# A nanobody loop against the helical face of a PqqD family protein

The site posed a problem of mixed chemistry: leucines and a valine lay among amides and charges of both signs, so a binder had to cover hydrocarbon while accommodating the polar groups beside it. The target was a PqqD family protein from Paenibacillus, possibly one domain of it, and the binder was a nanobody that met it through CDR3. All structures and outcomes here were computed, and none was measured.

Target sequence: MLSNVVYSKNISWTLLSDSMFVFDEITNKMYLFKGLSRDFWLLIQNNSNISDVIKKLAETNNVEYTFMENKVVQITNKLVKKNLLIWS

Starting nanobody: QVQLQESGGGLVQAGGSLRLSCAASGGTSGIYLMAWFRQAPGKAREFAAGISVRSGSTDYEDSVKGRFTISRDNAKNTMYLQMNSLKPEDTAVYYCAANKIRNYLALGRERLYWYWGKGTQVTVSS

Predicted structure:
């Protein structure tokens, strides 16, 4: 049951070294993304379809699709719950 | 979908020059970063040069600085790599790559590039 996501409108982010800082302009909360969460967030800009991003991440990390799917679904649900991503 | 086509590769003697081209077509709206990656025989693919579509800012791998110049013609959606003072160690398949990630620090990060050309061979003989 995977679909597309888009960034929430009041979210800004910047990549600094290996870390990505994501800022919510409404709540004034800042989040630190590393590793898979950082790559997932950035790759959405290329393709908003989660299944396609999972496939890319699985290939680049040399792991099974279903293993990566489990991780990315958990990340996506957390980010949507925090209102950083929106289902579209 | 975005399609990338490299051209301009070939055989050249050491000290010579080549100019590679990468034409982008298809859904090119939103491409933010473009880059050349190269893969020498038996080695991993590595970043050579990259350019930001919007600002024109560039970056180069240390081994090619001063010898390679990346540029882009925005009207033609074409990126170029001018390679001067070529050395045998520059022998590689050169790949054009692009992504839509709006962050310049992604420029050299191979894993973040979504769109790739098939590559063009550059062979530098001594």

Numbering is sequential along each chain, with no antibody scheme applied. Each round mutated the incumbent, the best design up to that point.

## Both flanks of CDR3

Round 1 put phenylalanine in place of Ile101 and glutamate in place of Tyr113, and the variant was predicted to associate less readily than the starting design. Ile101 had rested on target Leu42 and Gln45, while Tyr113 had hydrogen-bonded through its backbone to target Lys56. The variant could not be placed reliably, leaving the cause open.

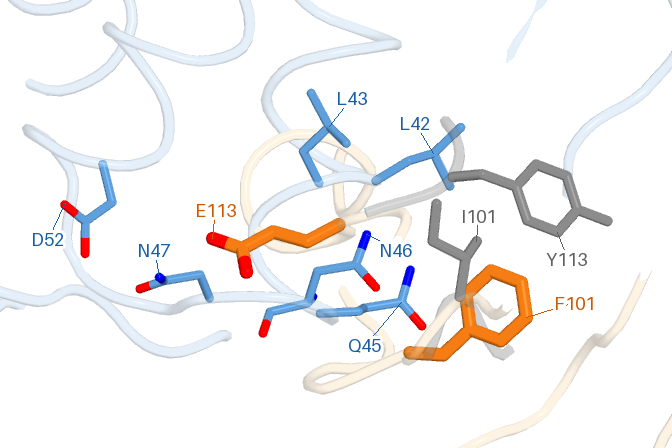
Phe101 and Glu113 overlaid on the earlier pose near target Leu42, Gln45 and Asn46, with old side chains gray, new ones orange and target residues blue. Each close-up shows one of several predicted models, with close polar atoms joined by dashes; the text counts only contacts that most of the models share.

Round 2 tried asparagine in place of Ile101 and threonine in place of both Leu105 and Tyr115. Predicted binding suffered badly, and no dependable pose emerged. Polar groups had replaced the hydrocarbon facing target Leu42 and Leu15, a plausible cost, while Tyr115 had only grazed target Asn46.

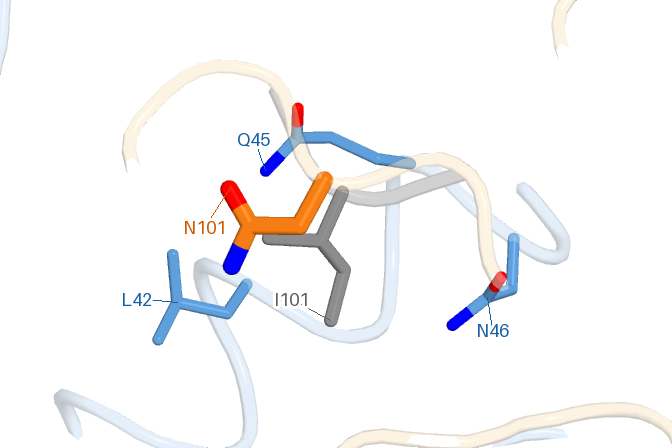
Asn101 overlaid on the earlier pose beside target Leu42, Gln45 and Asn46.

With asparagine in place of Tyr32 and serine in place of Asn103, round 3 outperformed the incumbent in predicted binding, and both mutations were kept. Position 32, in CDR1, made no steady contact in either form. Asn103 had brushed target Thr14 and Leu15, and serine brushed only Leu15. Binder Arg102 gained packing against target Trp13, so the benefit may have been indirect.

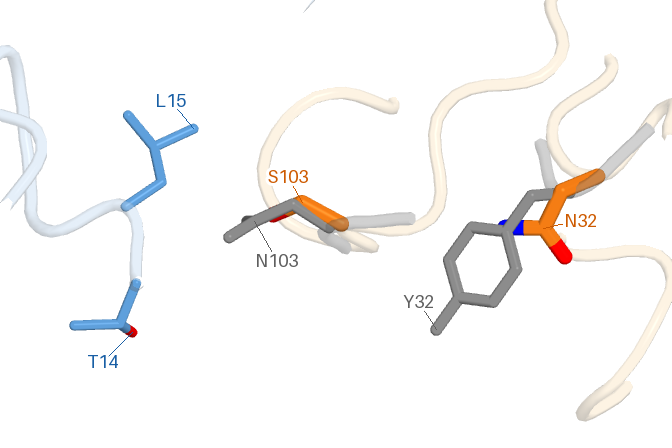
The Ser103 and Asn32 mutations, with target Thr14 and Leu15.

In round 4, valine in place of Tyr115 was detrimental to modelled binding. The light touch on target Asn46 disappeared, which seemed too little to explain the loss; the ring may also have supported the loop.

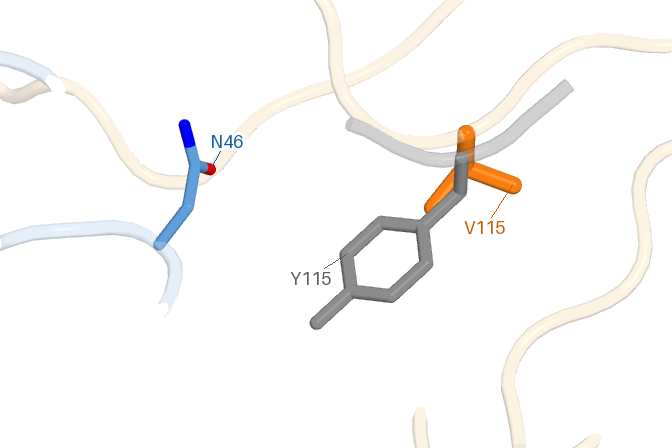
Valine in place of Tyr115, with target Asn46.

## The loop's arginines

Round 5 combined glutamate in place of Arg102, glycine in place of Arg109 and phenylalanine in place of Tyr113. This form was predicted to grip the target far less tightly, and its position was uncertain. Arg102 had packed on target Trp13 and made a backbone hydrogen bond to target Gln45. Arg109 had bonded to the target's Ser17 backbone and formed a salt bridge with its Asp18, though close to its positively charged Arg38. No single mutation could be blamed.

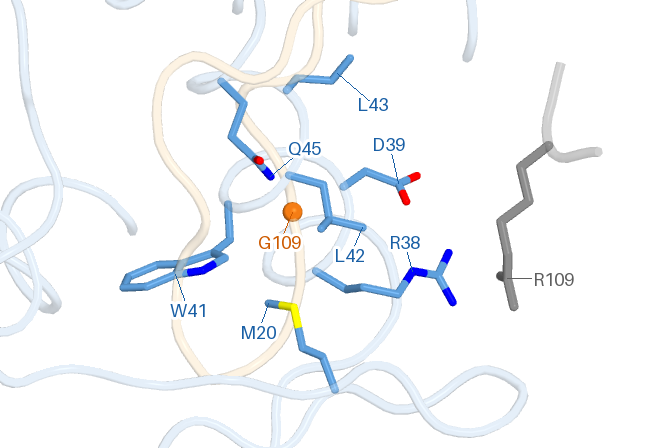
Gly109 overlaid on the earlier pose, with target residues including Met20, Arg38 and Asp39.

Round 6 placed glycine alone in place of Arg102, and the variant was expected to associate far less readily, with no credible pose. Glycine could in principle keep the backbone bond to target Gln45, so the arginine side chain probably mattered, through packing or by holding the loop in shape.

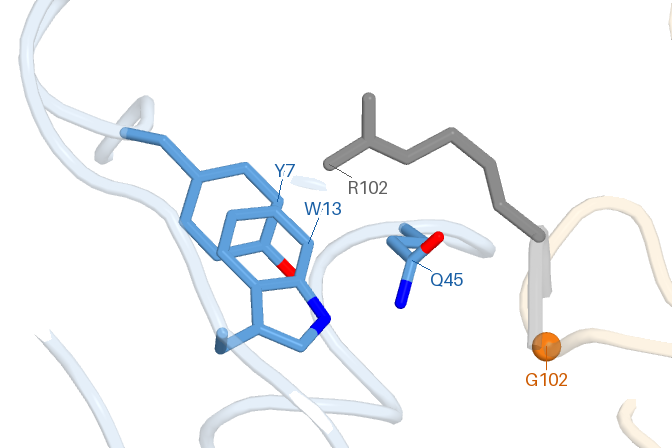
Gly102 overlaid on the earlier pose near target Tyr7, Trp13 and Gln45.

Round 7 brought methionine in place of Arg102, aspartate in place of Arg111 and serine in place of Tyr113. Computed binding fell sharply, and the complex was left unresolved. Arg111 had packed on target Thr60 and hydrogen-bonded to its backbone and to target Asn61. Aspartate lacked that reach and brought negative charge toward target Asp39, one possible cause among several.

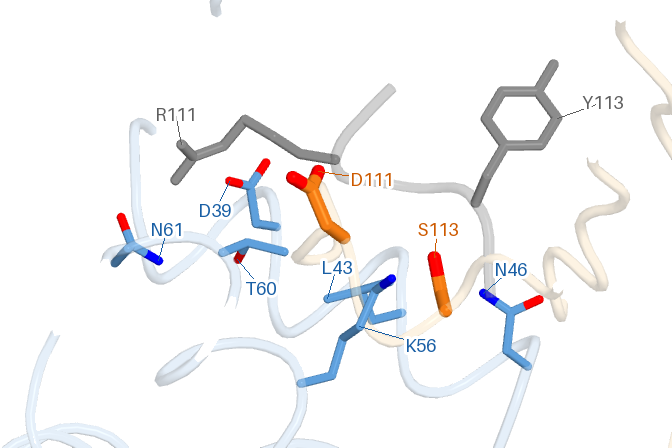
Asp111 and Ser113 overlaid on the earlier pose near target Asp39, Lys56, Thr60 and Asn61.

Round 8 used threonine in place of Asn99, tryptophan in place of Tyr104 and isoleucine in place of Arg109. The variant was predicted to outperform the incumbent, and all three were carried forward. Thr99 turned a faint contact with target Asn46 into a hydrogen bond, while position 104 stayed clear of the target. Ile109 gave up the bonds to target Ser17 and Asp18 but also ended that position's charge conflict with target Arg38.

Elsewhere, binder Arg102 lost target Trp13, and binder Arg111 lost target Asn61 and moved near Arg38. The new hydrogen bond may have outweighed these costs, but it was not tested separately.

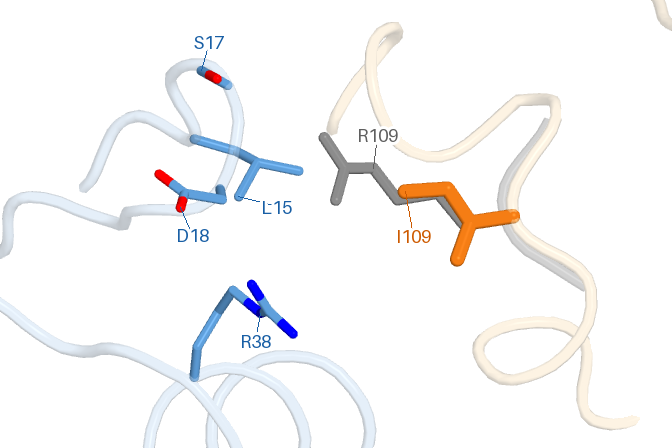
Isoleucine in place of Arg109, with target Leu15, Ser17, Asp18 and Arg38.

## Around target Asn46 and Leu15

In round 9, glutamate in place of Ser103 and asparagine in place of Tyr115 were strongly detrimental to predicted binding. Ser103 had by then settled against target Leu15, and Tyr115 had hydrogen-bonded to the backbone of target Asn46. The binder shifted to another pose, in which neither replacement made steady contact. A carboxylate may have been a poor neighbor for the leucine, though either mutation could have caused the move.

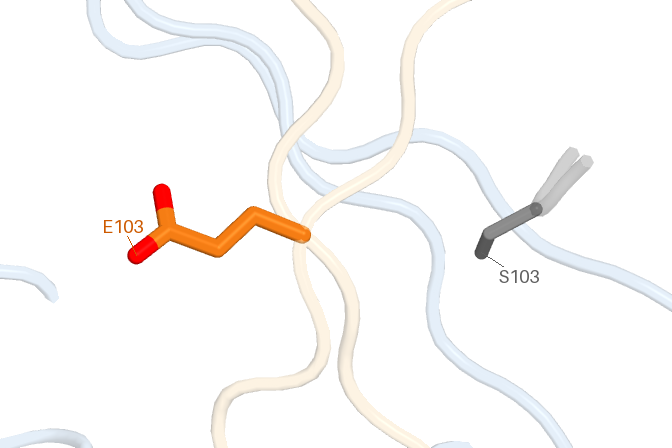
Glutamate in place of Ser103, with the old binder overlaid on the new pose and no target residue near enough to draw.

Round 10 set valine in place of Thr99, glycine in place of Ser103 and tyrosine in place of Leu112. The modelled grip was far weaker and the pose unreliable. Valine matched threonine's shape but lacked a hydroxyl for target Asn46, and glycine offered little to target Leu15. Tyrosine may have been bulky where Leu112 had fitted against target Asp39, Leu42 and Leu43.

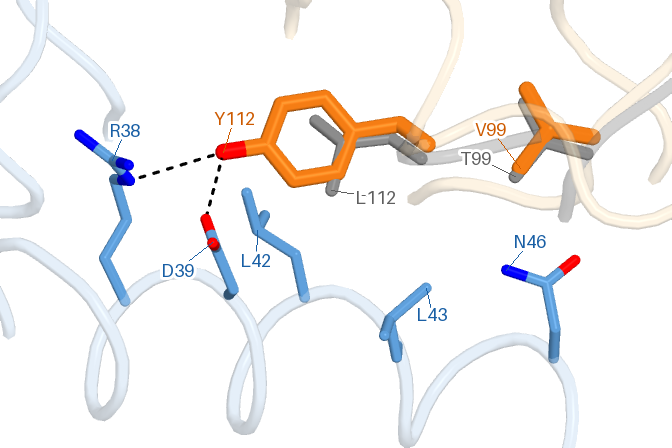
Tyr112 and Val99, with target Asp39, Leu42, Leu43 and Asn46.

With only tyrosine in place of Thr99, the round 11 variant was predicted to associate far less readily and found no settled position. Tyrosine carries its hydroxyl at the end of a large ring, so the bond to target Asn46 probably called for a compact side chain.

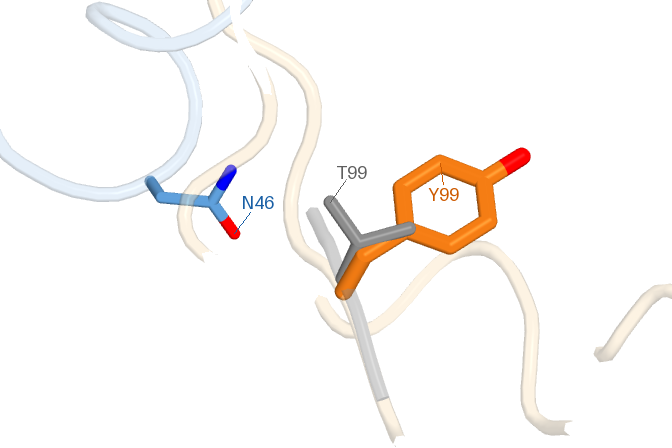
Tyr99 overlaid on the earlier pose beside target Asn46.

Round 12 introduced methionine in place of Ile101 and proline in place of Leu105, and expected binding suffered greatly. Met101 kept target Leu42 but lost target Gln45, and Pro105 still lay against target Leu15. So small a change in contacts hardly explained the drop; proline's rigid backbone may have strained the loop.

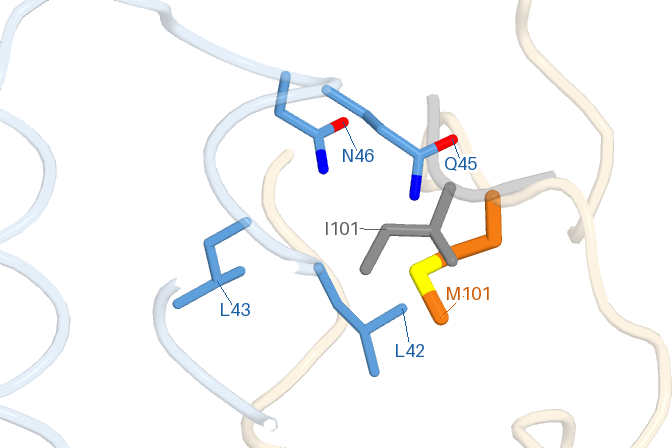
Methionine in place of Ile101, with target Leu42, Leu43, Gln45 and Asn46.

## Between target Asp39 and Leu15

Round 13 had aspartate in place of Thr99, glycine in place of Ser103 and isoleucine in place of Arg111. The incumbent remained by far the better predicted binder, and the variant had no trustworthy pose. Arg111 had been packing on target Asp39 and Thr60 and forming a salt bridge with Asp39, which isoleucine could not do. The contacts with target Asn46 and Leu15 were put at risk too.

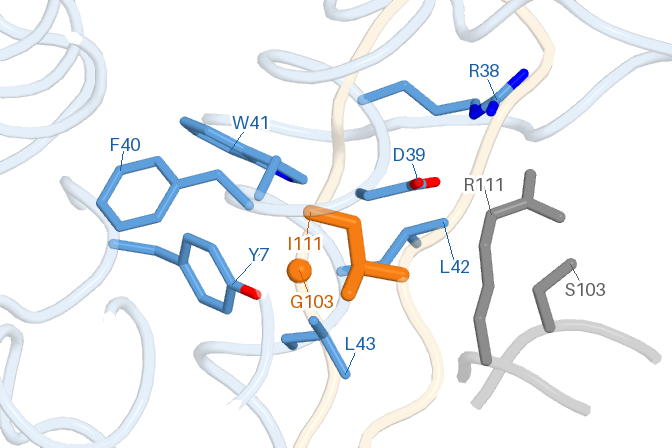
Ile111 and Gly103 overlaid on the earlier pose, with target residues including Arg38, Asp39 and Leu42.

In round 14, methionine in place of Leu105, isoleucine in place of Arg111 and arginine in place of Tyr113 were highly detrimental to computed binding. No clear pose remained. Besides removing the partner of target Asp39, the mutations put a positive charge at a position bonded to target Lys56, another possible liability.

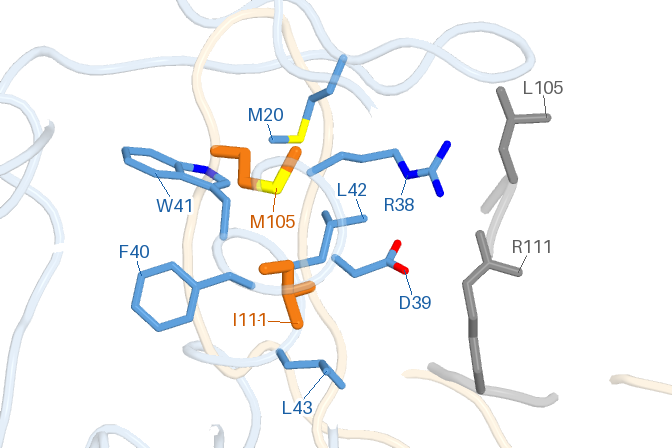
Ile111 and Met105 overlaid on the earlier pose, with target residues including Met20, Arg38 and Asp39.

Round 15 tested glycine in place of Leu105. This form was predicted to grip far more tightly and became the incumbent. Leucine had packed against target Leu15, whereas glycine scarcely reached it, so added contact there could not explain the gain. Less bulk or a freer backbone may have let the loop seat better, consistent with the poor showing of the threonine, proline and methionine combinations.

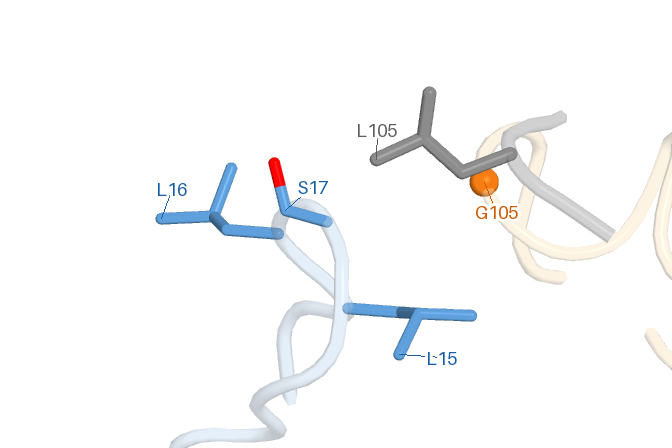
Glycine in place of Leu105, with target Leu15, Leu16 and Ser17.

## Leu112, Trp114 and their neighbors

Round 16 joined aspartate in place of Ser103, phenylalanine in place of Gly105 and tyrosine in place of Leu112. The variant was expected to associate about as readily as the incumbent, which was retained. The pose, however, was different. Asp103 left target Leu15 for Lys34 and hydrogen bonds with Leu36 and Ser37. Phe105 packed on target Leu36, Gln74 and Ile75, with a backbone bond to Lys71. Tyr112 traded target Leu43 for Gly35 and Leu36 and hydrogen-bonded to Asp39. The tie therefore said little about how these side chains suited the original arrangement.

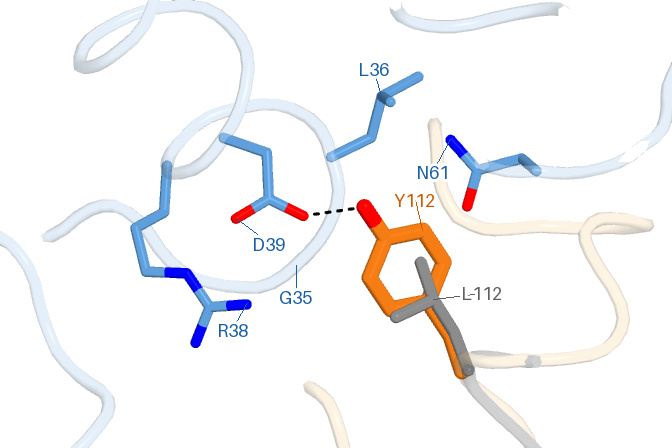
Tyrosine in place of Leu112, with the old binder overlaid on the new pose near target Gly35, Leu36 and Asp39.

With asparagine in place of Trp114 in round 17, predicted binding suffered heavily and the pose became indeterminate. The indole had spanned target Leu43, Asn46, Asn47, Asp52, Val53 and Lys56. A small amide presumably could not cover that surface, which pointed to the tryptophan as an anchor.

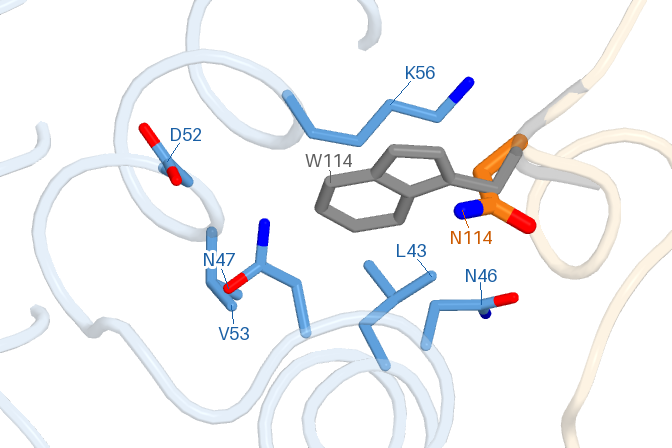
Asn114 overlaid on the earlier pose among target Leu43, Asn46, Asn47, Asp52, Val53 and Lys56.

Round 18 substituted lysine in place of Arg111, valine in place of Leu112 and phenylalanine in place of Tyr115. The incumbent stayed far ahead in modelled binding, and the variant could not be positioned with confidence. Lysine kept the charge facing target Asp39 but lacked the flat guanidinium, valine shortened the reach to target Leu43, and phenylalanine dropped a hydroxyl near target Asn46. Even conservative changes were costly together.

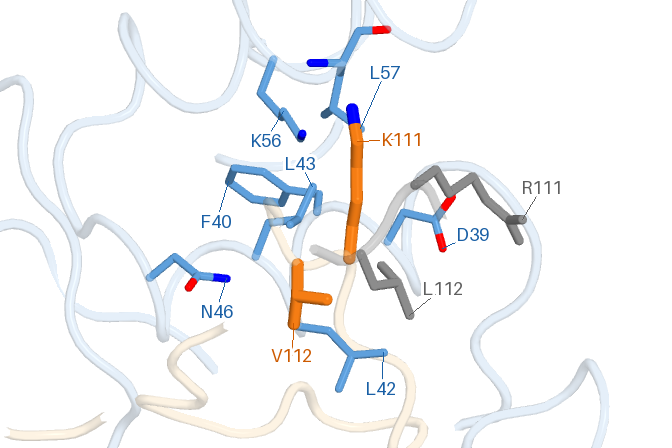
Lys111 and Val112 overlaid on the earlier pose near target Asp39, Leu42 and Leu43.

In round 19, glutamine in place of Ile101 and phenylalanine in place of both Leu112 and Tyr113 were severely detrimental to predicted binding, leaving no firm pose. Ile101 had covered target Leu42, Leu43 and Gln45, and Leu112 had met target Asp39 and Leu43. A polar amide and a rigid ring may both have fitted that shared patch poorly. Tyr113's backbone bond to target Lys56 gave no clue to its hydroxyl's role.

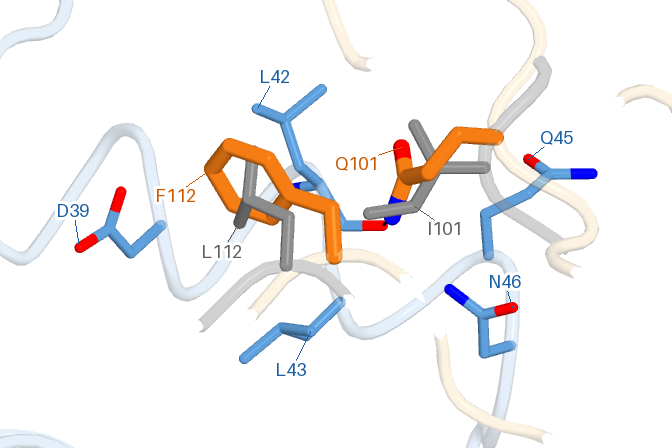
Phe112 and Gln101, with target Asp39, Leu42, Leu43 and Gln45.

## What the site asked of a binder

The best design came from round 15 and carried Asn32, Thr99, Ser103, Trp104, Gly105 and Ile109. It was predicted to bind far better than the start, with a confidently modelled interface.

Final nanobody: QVQLQESGGGLVQAGGSLRLSCAASGGTSGINLMAWFRQAPGKAREFAAGISVRSGSTDYEDSVKGRFTISRDNAKNTMYLQMNSLKPEDTAVYYCAATKIRSWGALGIERLYWYWGKGTQVTVSS

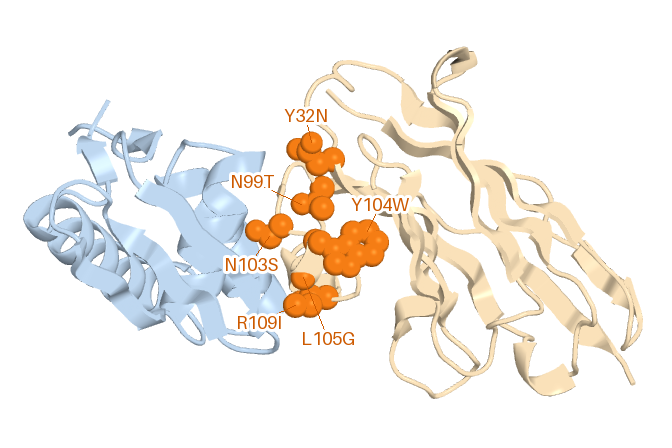
The final complex, with the target pale blue, the binder pale orange and side chains differing from the start as orange spheres.

The predictions favored a broad aromatic at binder position 114, over target Leu43, Val53 and their polar surroundings, with branched aliphatic side chains at 101 and 112 covering target Leu42 and Leu43. Around that core they favored compact, polar Thr99 bonded to target Asn46, small Ser103 against target Leu15, and Arg111 paired with target Asp39. Backbone hydrogen bonds from binder Lys100, Arg102 and Tyr113 to target Asn46, Gln45 and Lys56, respectively, completed the interface. Glycine was preferred at 105, while the salt bridge from 109 was dispensable in the combination tried.

Single mutations argued against shrinking Trp114, stripping Arg102 to glycine, putting a large ring at 99 or replacing Tyr115 with valine. The cautions against polar groups at 101, proline at 105 and changes to Arg111, Leu112 or Tyr113 rested on combined mutations and were less certain.